Substitutions in a minibinder against a cyanobacterial DUF4351 protein

The target is a DUF4351 domain-containing protein from Cyanophyceae.

Target sequence: MVVLRESPWYQEILKEGLQQGLQQGLQQGQMQIVMRQLSRRLGEIPLDLRQQIEGLSEAEIDELLEASLTRFESLQDLRTWLTQANR

Starting binder: SLLAFLRSIFAEAASEELDEEVIDRLIERVRRYLERRGEYSPEAIESIVDDVRDILEEIRERARRSQ

Modelled complex:
Amino acid sequence: MVVLRESPWYQEILKEGLQQGLQQGLQQGQMQIVMRQLSRRLGEIPLDLRQQIEGLSEAEIDELLEASLTRFESLQDLRTWLTQANR
Amino acid sequence: SLLAFLRSIFAEAASEELDEEVIDRLIERVRRYLERRGEYSPEAIESIVDDVRDILEEIRERARRSQ
């Protein structure tokens, strides 16, 4: 069992926020929201999918957040959605 | 959009010293925004509100330790 805040990816986001100062670090808060909401619904998100999410445009991340709140039931739904976004 | 709204919340948080009153005010703005959209269940609204509060409190605590 891996908790979100023990994840190397999550720790790196928090570390970058602290190093960049309060103003810049708060920019990453919205990505933390996305990842927390996905984890609530799907469990731990594999590294490959997290990296794909980091590559999405702002509009695509917004759409992902909405989809995660309404449509996703499994990690396979997320994989399928990301495959369509990468076209 | 929700992401853009959330960005505006975090940007405003960066312009102020985060204390409990500021965090509460920002959280209520998030709640009102989600309620006005009318697209989310009460459970989804509360989960987002909880996550925003947790992140703002973590940022406040880490900023205090970094000082």

All structures and binding effects here are model predictions, not experimental findings.

The first candidate combines p.Leu3Lys and p.Ala63Trp. Binder Leu3 nestles against target Gln30, Glu58, Ile61 and Asp62, while Ala63 only grazes target Leu22. Computed binding goes down, and the starting design remains the current lead. No reliable pose emerges; burying a charge at position 3 may be costly, but either substitution could be responsible.

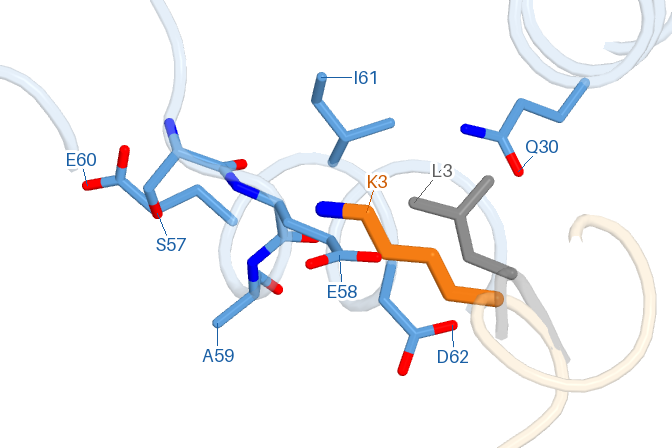
Substitution p.Leu3Lys is overlaid on the earlier pose near target Gln30, Glu58, Ile61 and Asp62, with the old side chain gray, the new one orange and target residues blue. Only one of the repeated predictions is pictured each time, with dashes for its possible hydrogen bonds; the text follows the consensus of the predictions, so the two can differ.

Next, p.Phe10Leu replaces a first-helix ring that lies across target Leu26, Gly29, Gln30 and Ile33. This is a far better predicted binder and becomes the current lead. Leu10 touches only Gly29 and Gln30, but binder Arg7 gains hydrogen bonding to target Gln23. The smaller side chain may let the helix settle more favorably.

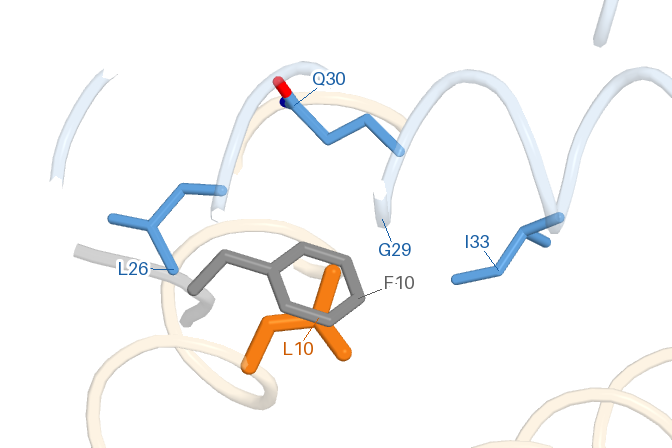
Substitution p.Phe10Leu is shown with target Leu26, Gly29, Gln30 and Ile33.

Another candidate pairs p.Arg7Phe with p.Asp51Gln. Binder Arg7 hydrogen-bonds to target Gln23 and Gln30; Asp51 hydrogen-bonds to target Gln37 and forms a salt bridge with Arg40. Computed binding drops sharply, with no dependable pose. Phenylalanine cannot supply arginine's hydrogen bonds and glutamine lacks aspartate's charge, though their effects cannot be separated.

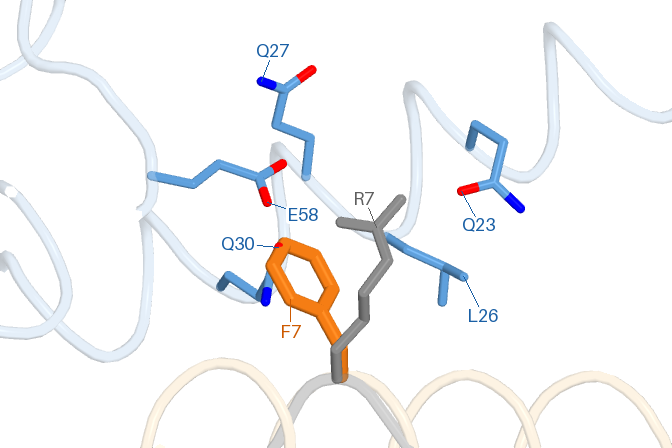
Substitution p.Arg7Phe is overlaid on the earlier pose near target Gln23, Leu26 and Gln30.

In the third helix, p.Ser47Asn alters a serine that hydrogen-bonds to target Gln37 and rests against Arg40. The result is a much poorer predicted binder. Asn47 keeps a backbone hydrogen bond with Gln37 but trades the side-chain bond for one to Arg40. That exchange hardly explains so large a loss, though the bulkier amide may fit awkwardly.

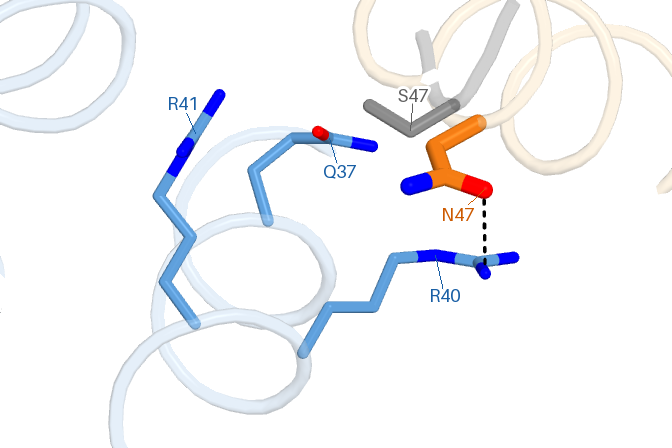
Substitution p.Ser47Asn is shown with target Gln37, Arg40 and Arg41.

Now p.Leu10Ala accompanies p.Glu39Phe. Binder Leu10 contacts target Gly29 and Gln30, and the loop residue Glu39 sits near the like-charged target Glu66. Computed binding falls steeply, and the pose is uncertain. Alanine may leave a gap, or the loop may accept a ring poorly.

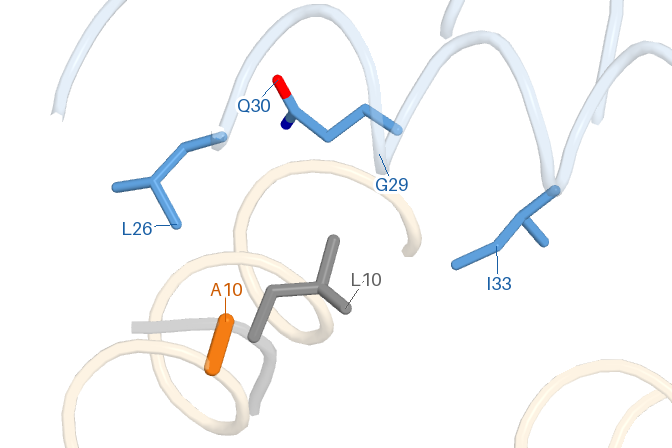
Substitution p.Leu10Ala is overlaid on the earlier pose near target Gly29, Gln30 and Ile33.

With p.Leu3Phe, a ring replaces the leucine lodged among target Gln30, Glu58, Ile61 and Asp62. This candidate is a far poorer predicted binder. Phe3 keeps those neighbors and reaches target Val34, while binder Leu2 loses touch with target Glu66. Extra contact need not mean better fit, and the rigid ring probably suits this pocket badly.

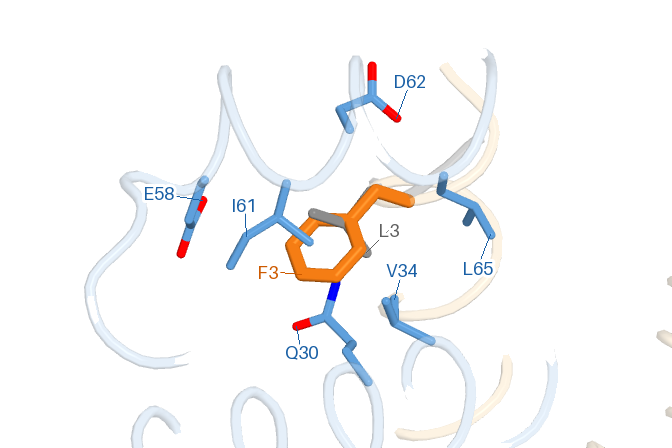
Substitution p.Leu3Phe is shown with target Gln30, Val34, Ile61 and Asp62.

The pair p.Leu3Tyr and p.Ala11Ile changes that same leucine and an alanine resting on target Leu26. Computed binding goes down a long way. Tyr3 makes the contacts phenylalanine did, and Ile11 still touches Leu26. The resemblance points toward the ring, although isoleucine may contribute.

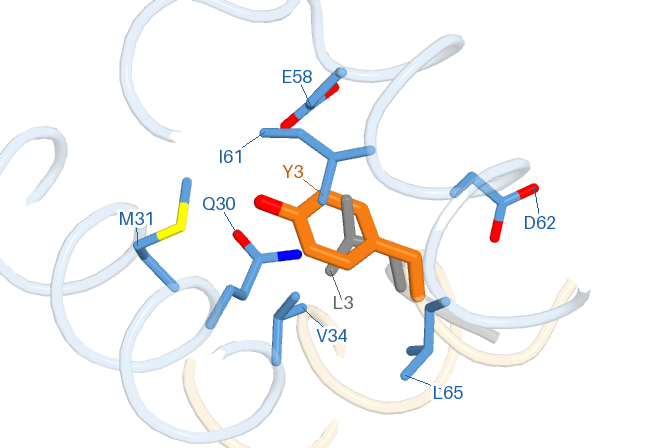
Substitution p.Leu3Tyr is shown with target Gln30, Val34, Ile61 and Asp62.

Substitutions p.Leu6Asn and p.Val52Ala both concern target Ile33, which binder Leu6 presses against and Val52 merely brushes. Together they give a much poorer predicted binder that cannot be placed reliably. One adds polarity and the other removes bulk, so either could weaken the nonpolar cover over Ile33.

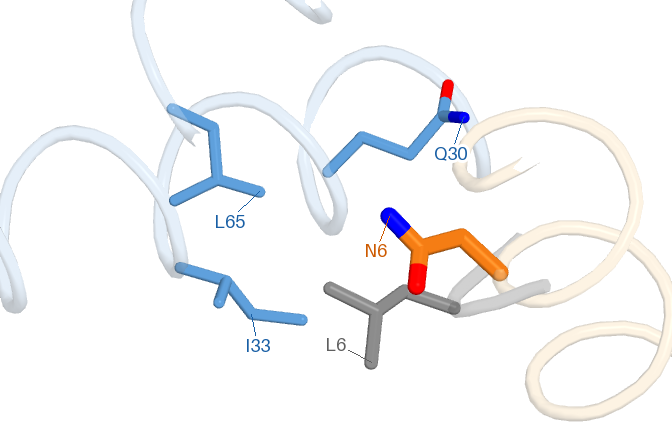
Substitution p.Leu6Asn is overlaid on the earlier pose near target Gln30, Ile33 and Leu65.

With p.Leu3Thr, a small polar residue replaces the leucine beside target Gln30 and Ile61. Computed binding declines heavily, leaving no trustworthy pose. Threonine is shorter, branches close to the backbone and favors helices less, all plausible drawbacks here.

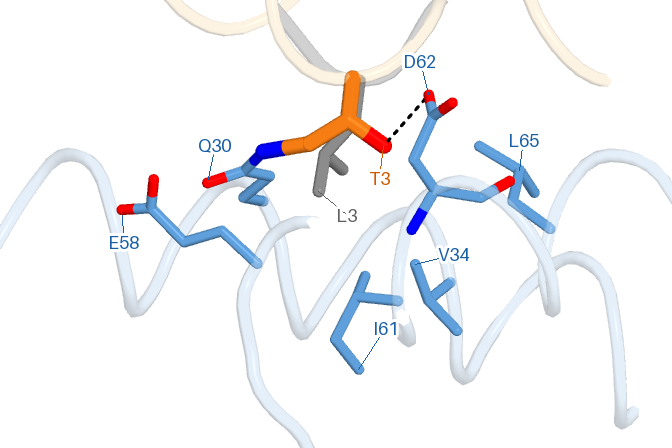
Substitution p.Leu3Thr is shown with target Gln30, Ile61, Asp62 and Leu65.

The next candidate joins p.Leu2Phe to p.Arg7Leu. Binder Leu2 lies against target Leu65 and Glu66, while Arg7 bonds to target Gln23 and Gln30. It is a far poorer predicted binder, with an unresolved pose. Losing arginine's polar tip is a likely cause, but the ring at position 2 is not tested alone.

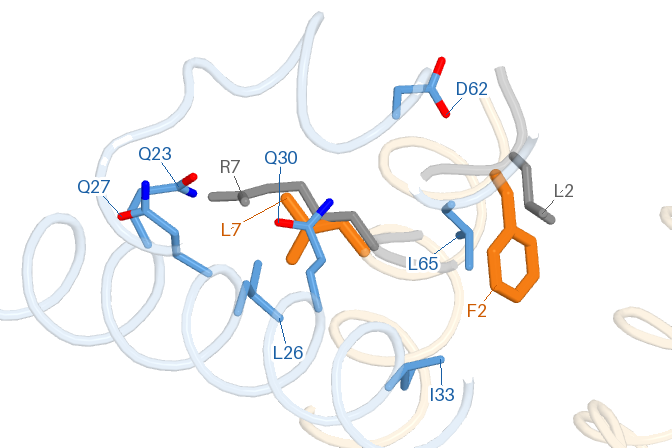
Substitutions p.Arg7Leu and p.Leu2Phe are overlaid on the earlier pose near target Gln23, Gln30, Asp62 and Leu65.

Substitution p.Leu3Val shortens the side chain held by target Gln30, Glu58, Ile61 and Asp62 while keeping it nonpolar. Computed binding goes down markedly. Val3 retains these partners and adds target Leu65, so its contacts do not explain the drop. With larger and smaller replacements both faring badly, leucine's particular shape seems to matter.

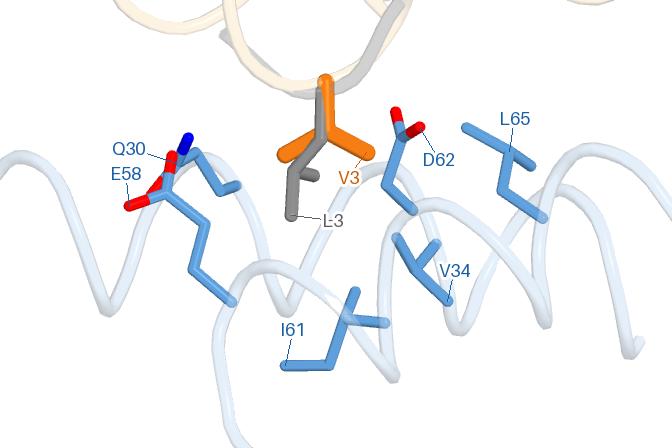
Substitution p.Leu3Val is shown with target Gln30, Ile61, Asp62 and Leu65.

The conservative pair p.Leu3Ile and p.Arg7Lys changes the binder residues flanking target Gln30. This is a much poorer predicted binder, and no convincing pose is found. Isoleucine preserves size but moves the branch; lysine preserves charge but lacks arginine's broad hydrogen-bonding group. Either difference might matter.

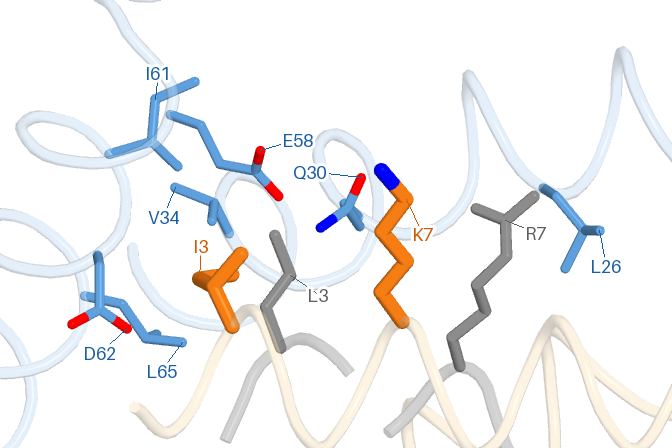
Substitutions p.Leu3Ile and p.Arg7Lys are shown with target Leu26, Gln30, Ile61 and Asp62.

On the third helix, p.Ile55His replaces a residue touching target Gln32 and Ile33. Computed binding is essentially unchanged, and the current lead stays. His55 hydrogen-bonds to Gln32, while both it and binder Leu6 are out of contact with Ile33. The polar gain may offset the lost packing.

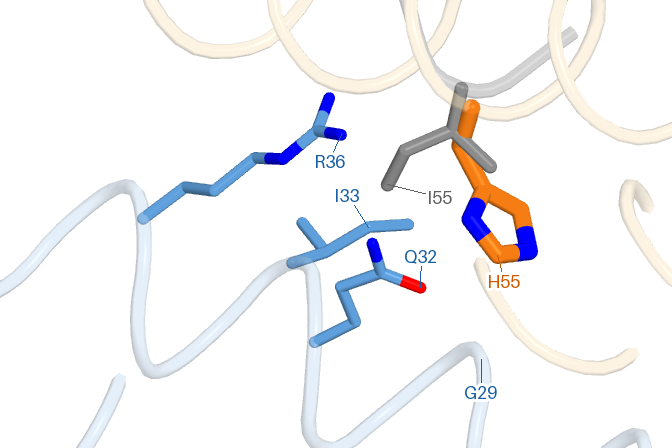
Substitution p.Ile55His is shown with target Gln32, Ile33 and Arg36.

Taken alone, p.Arg7Ser shortens the side chain that lies along target Leu26 and bonds to Gln23 and Gln30. Computed binding plunges, and the pose is unreliable. This isolates the importance of Arg7, presumably because serine cannot reach across those partners.

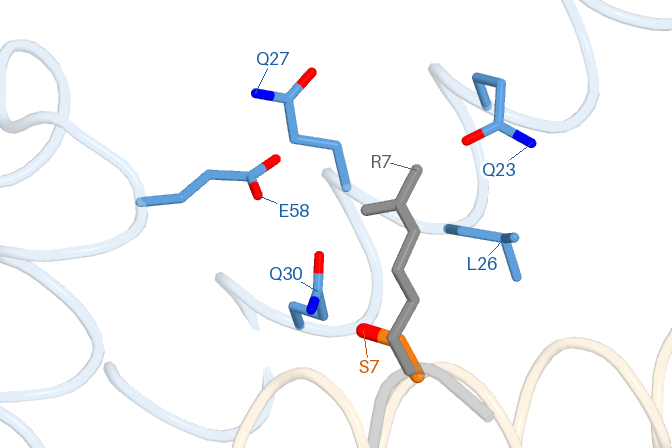
Substitution p.Arg7Ser is overlaid on the earlier pose near target Gln23, Leu26 and Gln30.

Substitution p.Ile55Val trims a carbon from the isoleucine against target Gln32 and Ile33. The candidate is a better predicted binder and takes over as the current lead. Val55 has the same partners, so the contacts offer no explanation; it may simply fit more comfortably.

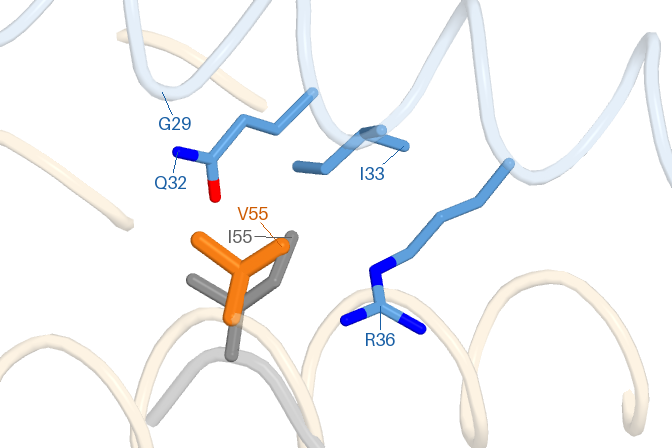
Substitution p.Ile55Val is shown with target Gly29, Gln32 and Ile33.

With p.Ala11Arg, a long charged side chain replaces the alanine on target Leu26. Computed binding holds about level, so the substitution is not kept. Arg11 still touches Leu26 and finds no new partner, suggesting that its tip has room to face solvent.

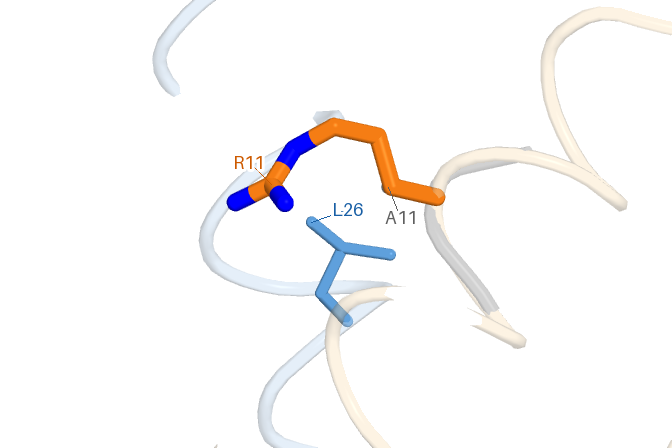
Substitution p.Ala11Arg is shown with target Leu26.

Another candidate combines p.Leu34Met and p.Asp51Ser. Binder Leu34, in the second helix, has no consistent target contact; Asp51 touches target Arg36, hydrogen-bonds to Gln37 and pairs with Arg40. Computed binding goes up, making this the current lead. Met34 grazes target Leu69, and Ser51 gives up the salt bridge but bonds to the backbone of Gln37. Binder Leu3 now reaches target Leu65 and Leu10 reaches Ile33, although Ser47 loses its bonds to Gln37. The binder may seat more snugly, but neither substitution can be credited alone.

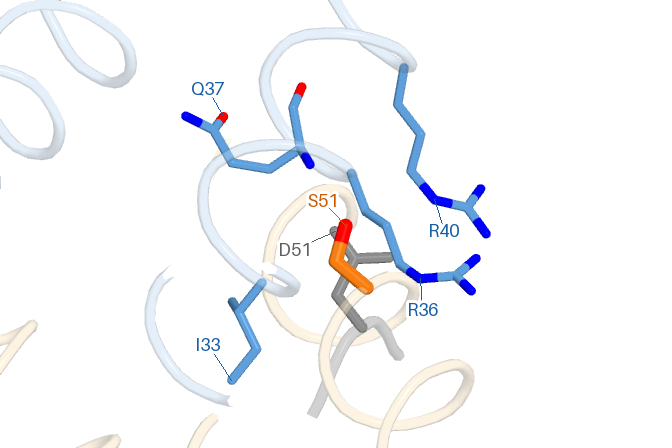
Substitution p.Asp51Ser is shown with target Ile33, Arg36, Gln37 and Arg40.

That candidate is the best overall, carrying p.Phe10Leu, p.Leu34Met, p.Asp51Ser and p.Ile55Val. It is a far better predicted binder than the starting design, with a confidently modelled interface.

Final binder: SLLAFLRSILAEAASEELDEEVIDRLIERVRRYMERRGEYSPEAIESIVDSVRDVLEEIRERARRSQ

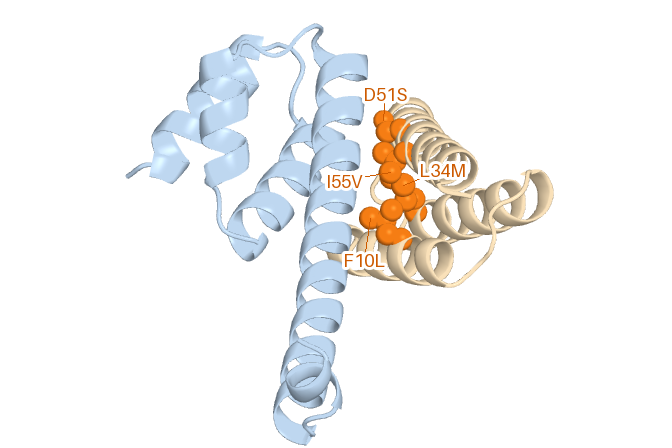
The final complex shows the target in pale blue and the binder in pale orange, with side chains that differ from the start as orange spheres.

For this target, the predictions favor a first helix with leucine at position 3 against target Gln30, Ile61, Asp62 and Leu65, and arginine at position 7 bonding to target Gln23 and Gln30. They prefer leucine to phenylalanine at binder position 10 and valine to isoleucine at 55; these join binder Leu6 and Val52 in a nonpolar cover over target Ile33. Binder position 11 tolerates arginine as well as alanine.

Around this core, the best model places binder Ser51, adopted together with Met34, against target Gln37. Binder Asp50, Asp54 and Glu58 meet the positive patch of target Arg36 and Arg40, and binder Arg37 and Tyr40 engage target Glu66, though these pairings are untested individually. The predictions argue against aromatic or shorter branched residues at binder position 3, giving up Arg7, and asparagine in place of Ser47.